Nanobody variants against phage T7 gp13

The target was the probable scaffold protein gp13 of Escherichia phage T7: MMTIRPTKSTDFEVFTPAHHDILEAKAAGIEPSFPDASECVTLSLYGFPLAIGGNCGDQCWFVTSDQVWRLSGKAKRKFRKLIMEYRDKMLEKYDTLWNYVWVGNTSHIRFLKTIGAVFHEEYTRDGQFQLFTITKGG

The starting nanobody, numbered sequentially along its chain, was: EVQLVESGGRLVRTGGSLRLSCAASGSIESILLMGWFRQAPGKEREVVALIGVFRNKTWHADFVKGRFTISRDNAKNTVYLQMNSLKPEDTAVYYCAALPVTDLGLYWGQGTQVTVSS

Every structure and binding outcome here was predicted by computer, and none was measured in the laboratory.

Trial 1. Three replacements in the binder's CDR3, T to H at position 102, D to V at 103 and L to Q at 104, ranked far worse than the starting template. T102 had formed a backbone hydrogen bond with target K74, and L104 had rested against target A75 and K78. The variant could not be placed reliably, and no single replacement could be blamed.

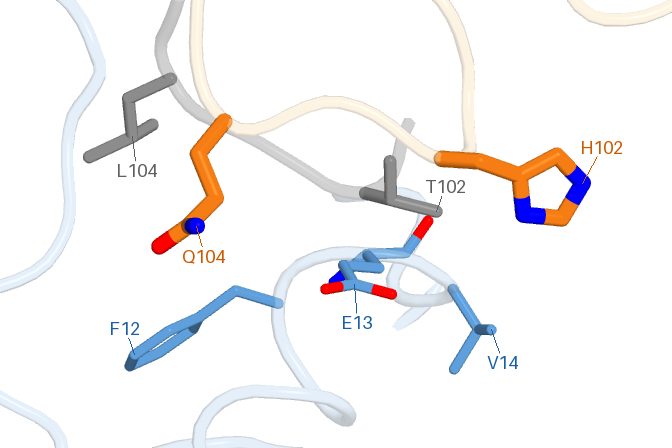
T to H at 102 and L to Q at 104, with the old binder overlaid on the new pose, old side chains gray, new ones orange, and target F12, E13 and V14 blue. The close-ups each come from a single predicted structure, whose polar contacts are dashed; the text counts only contacts that most of the models share.

Trial 2. V to I at position 101, in CDR3, made binding far less likely, by the model. The valine had lain against target R70 while its backbone bonded to that of target S72. Isoleucine left no convincing pose, suggesting little room for an extra carbon.

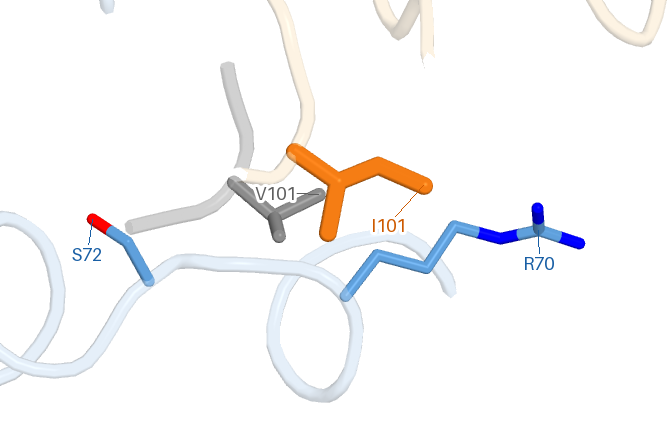
V to I at 101, with target R70 and S72.

Trial 3. I to Y at position 51, in CDR2, was predicted to be very harmful. The isoleucine had only grazed target F48, yet the variant's placement became uncertain. The contacts did not explain this; perhaps the bulky ring disturbed the nanobody's own packing.

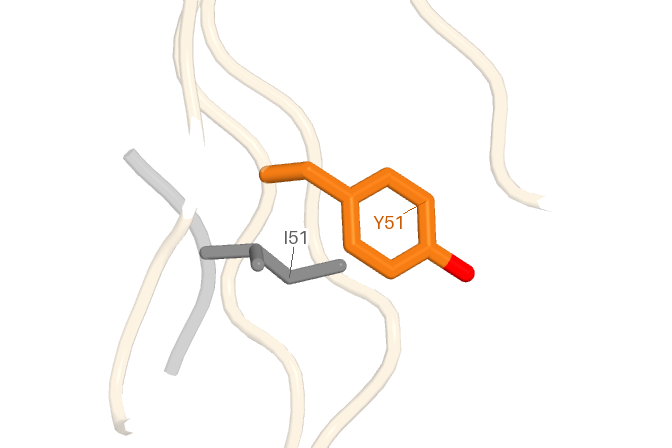
I to Y at 51, with no target residue close enough to draw.

Trial 4. L to M at position 33, G to Y at 52 and T to L at 102 together ranked far worse. In CDR1, L33 had met the hydrophobic target residues L45 and F48, while G52 in CDR2 had brushed target F48 and Q67. No dependable pose emerged. A tyrosine may not have fitted in a glycine's space, but its effect was not isolated.

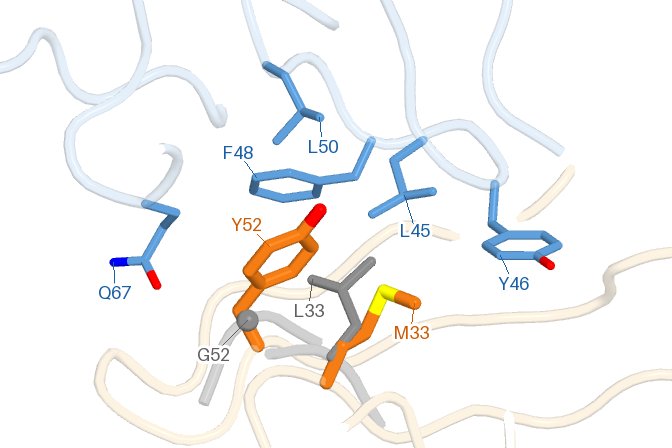
G to Y at 52 and L to M at 33, with target L45, Y46, F48 and Q67.

Trial 5. With F to L at position 54, T to M at 58 and L to Y at 106, the modelled interface deteriorated sharply. Each position kept its target neighbours: D66 and Q67 for 54, a faint touch of V14 for 58, and Y46 for 106. Elsewhere, binder W59 lost its hydrogen bond to target G47 and its contact with F48, and binder D62 lost its salt bridge to target K8. The starting design remained the template.

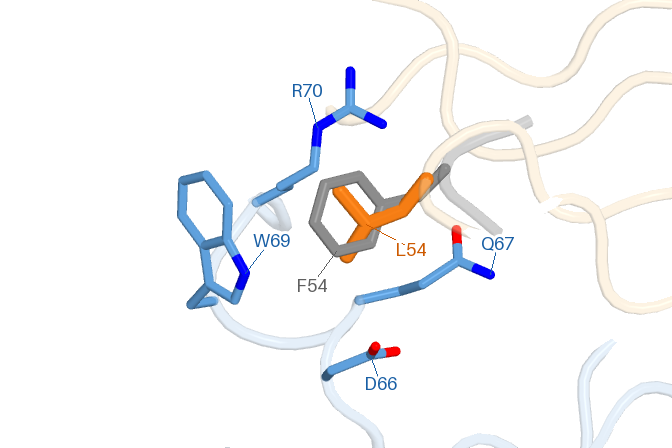
F to L at 54, with target D66, Q67, W69 and R70.

Trial 6. F to L at position 54, alone, strengthened the modelled interaction and gave a new template. This CDR2 leucine lay against target D66 and Q67 as phenylalanine had, while binder L104 lost contact with target A75. The contacts offered no clear reason for the gain, though a smaller side chain may have suited this polar loop. The result pointed to the replacements at 58 or 106 as the trouble in trial 5.

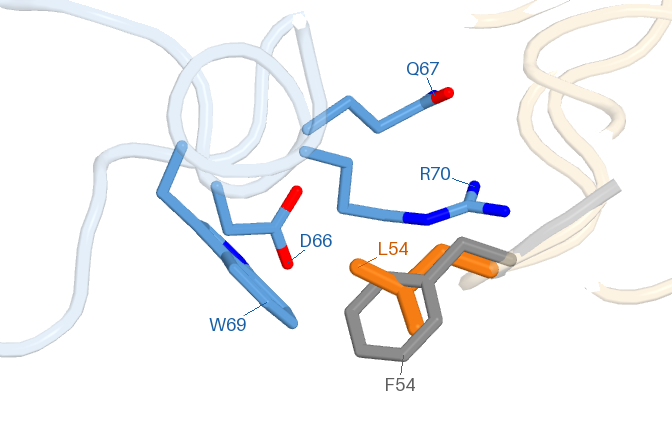
F to L at 54, beside target D66, Q67, W69 and R70.

Trial 7. E to F at position 29, in CDR1, ranked far worse. The backbone of E29 had hydrogen-bonded to target R70, whereas phenylalanine found no lasting partner. Binder I31 also lost its bond to R70, L32 left target L71, and the salt bridge to target K8 broke, although L104 regained target A75. CDR1 may have shifted.

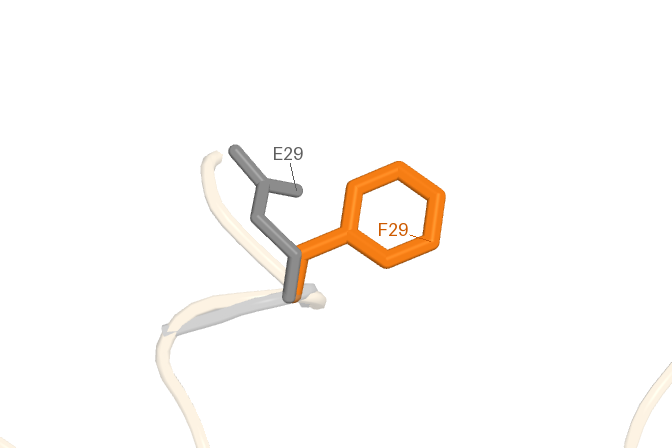
E to F at 29, with no target residue near enough to show.

Trial 8. The modelled interaction weakened with T to K at position 58, W to V at 59 and L to D at 104. Position 58 still only skimmed target V14. Valine touched target V14, G47 and F48, but lacked the ring NH with which tryptophan could bond to the G47 backbone. Aspartate gave up the leucine's contact with target K78 and formed no steady salt bridge in return. CDR1 contacts also rearranged, so the cause remained unassigned.

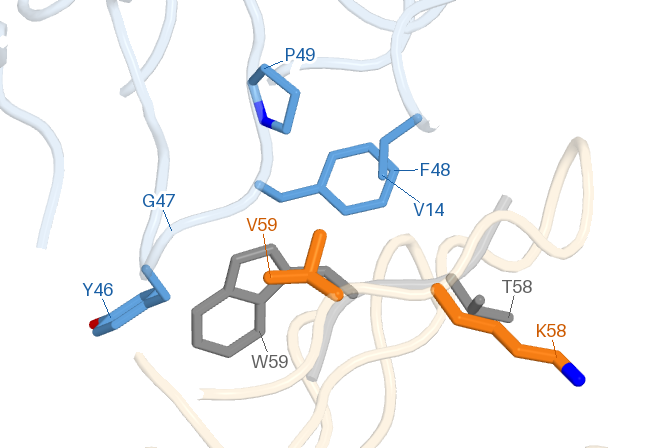
W to V at 59 and T to K at 58, with target V14, G47 and F48.

Trial 9. L to I at position 33 made the nanobody far less likely to bind, by the model. Leucine had nestled against target L45 and F48, but its isomer yielded no trustworthy pose. Since both are hydrophobic, shape probably mattered: isoleucine branches closer to the backbone.

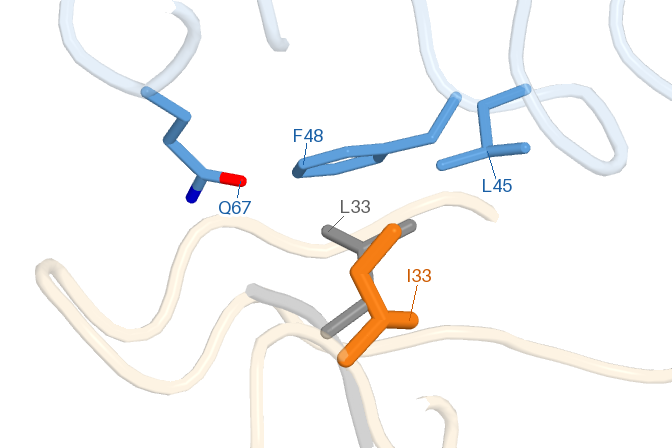
L to I at 33, with target L45, F48 and Q67.

Trial 10. T to A at position 102 was predicted to be helpful and joined L54 in the template. Alanine kept the backbone hydrogen bond with target K74 and added contact with target S72. Its small side chain probably let CDR3 settle against this stretch, consistent with the poor showing of the combinations containing histidine or leucine here.

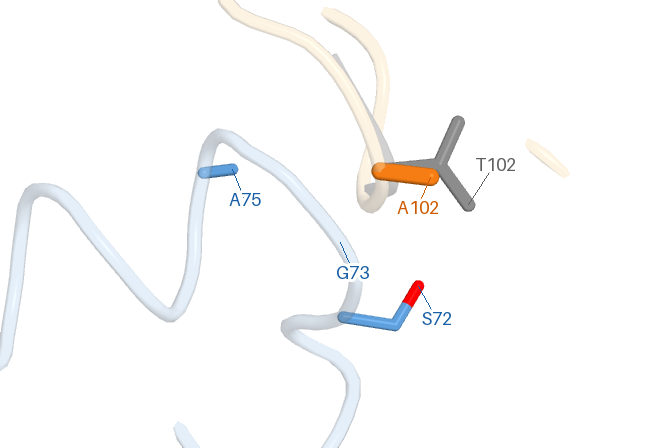
T to A at 102, with target S72, G73 and A75.

Trial 11. E to F at position 29, repeated on the new template, ranked about the same and was not kept. This time the backbone bond to target R70 survived. Such a bond needs no particular side chain, and the contrast with trial 7 suggested that A102 had made the pose more tolerant.

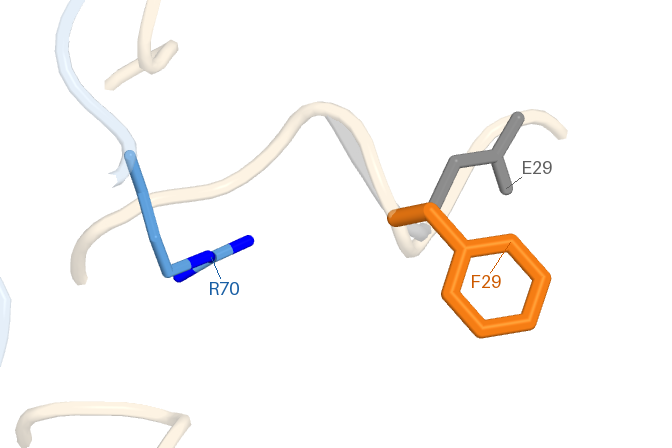
E to F at 29, with target R70.

Trial 12. D to E at position 103 weakened the modelled interaction. Both acids only brushed target K74 and A75. Binder A102 gained a backbone bond with target A75 and W59 reached target V14, but L54 left target Q67 and the salt bridge to target K8 disappeared. The longer side chain may have nudged the whole binder.

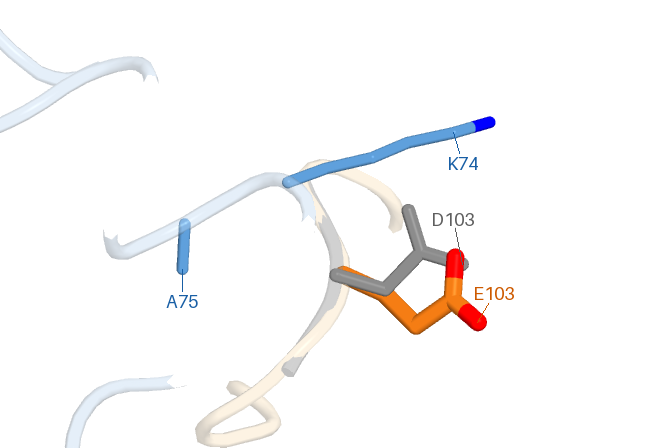
D to E at 103, with target K74 and A75.

Trial 13. L to Y at position 106, in CDR3, was predicted to be very harmful. Leucine had leaned on target Y46, and with tyrosine the binder had no reliable placement. Tyrosine had kept that contact in trial 5, but both variants fared badly, suggesting that its larger, polar-tipped ring was hard to accommodate.

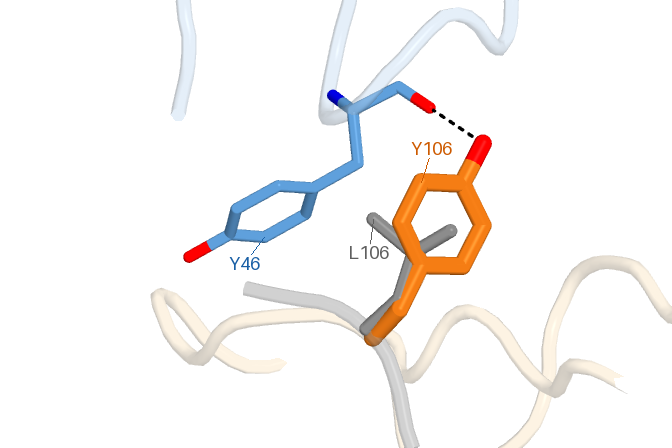
L to Y at 106, with target Y46 and the old binder overlaid on the new pose.

Trial 14. With L to W at position 104, the modelled interface deteriorated greatly. Leucine had lain against target K74 and K78, while tryptophan held no steady contact. Binder A102 lost its hold on target S72 and K74, and L54 left target Q67. New contacts, including a salt bridge from binder K65 to target E13, did not compensate. The large ring probably displaced CDR3.

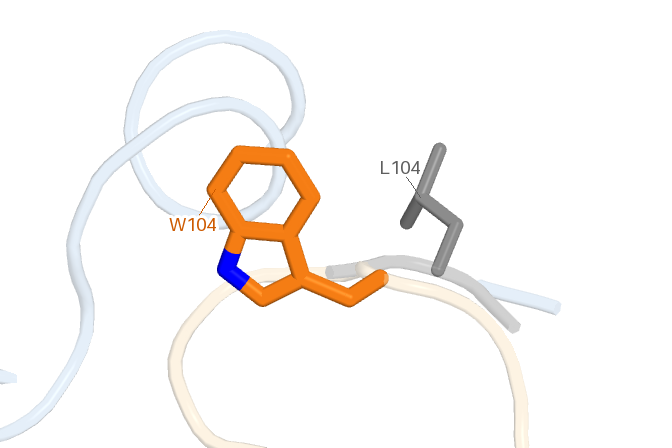
L to W at 104, with the old binder overlaid on the new pose and no target residue close enough to draw.

Trial 15. V to T at position 53, R to N at 55 and L to I at 99 ranked slightly better and entered the template. Valine had only grazed target Q67 and R70; threonine, similar in size but bearing a hydroxyl, hydrogen-bonded to R70. Asparagine exchanged arginine's packing and its salt bridge with target D66 for hydrogen bonds to target T16 and D66. Position 99 stayed against target L45 and Y46. CDR3 gained backbone bonds to target A75 and K78, while A102 left target S72 and L104 moved from the two lysines to A75. No replacement could be credited alone.

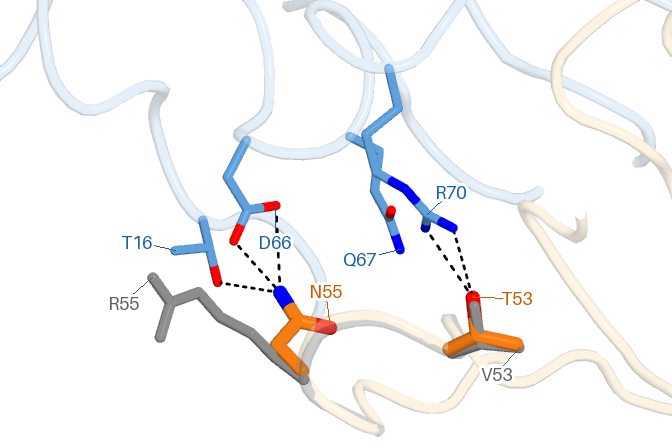
R to N at 55 and V to T at 53, with target T16, D66, Q67 and R70.

The best design, from trial 15, carried T53, L54, N55, I99 and A102, had a confidently predicted interface and ranked far better than the start: EVQLVESGGRLVRTGGSLRLSCAASGSIESILLMGWFRQAPGKEREVVALIGTLNNKTWHADFVKGRFTISRDNAKNTVYLQMNSLKPEDTAVYYCAAIPVADLGLYWGQGTQVTVSS

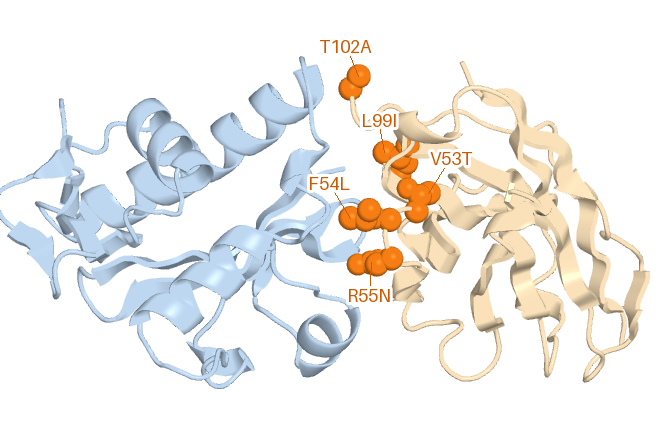
The final complex, with the target pale blue, the binder pale orange and side chains that differ from the start as orange spheres.

The predictions favored hydrophobic cover for target L45, Y46 and F48, supplied by binder L33, F37, L50, W59, I99, L104 and L106. Beside the polar target residues T16, D66, Q67 and R70, they preferred leucine to phenylalanine at 54 and, more tentatively, small hydrogen-bonding side chains at 53 and 55. Backbone bonds tied CDR1 to target R70 and CDR3 to target S72, K74, A75 and K78, where compact binder residues V101 and A102 fared best. The leading designs also kept W59 bonded to target G47 and the acidic D62 paired with target K8.

The predictions disfavored large aromatics at binder positions 51, 104 and 106, and at 29 in one template. Even conservative replacements ranked worse when they put isoleucine at 33 or 101, or glutamate at 103, so side-chain shape appeared to matter as much as chemical class.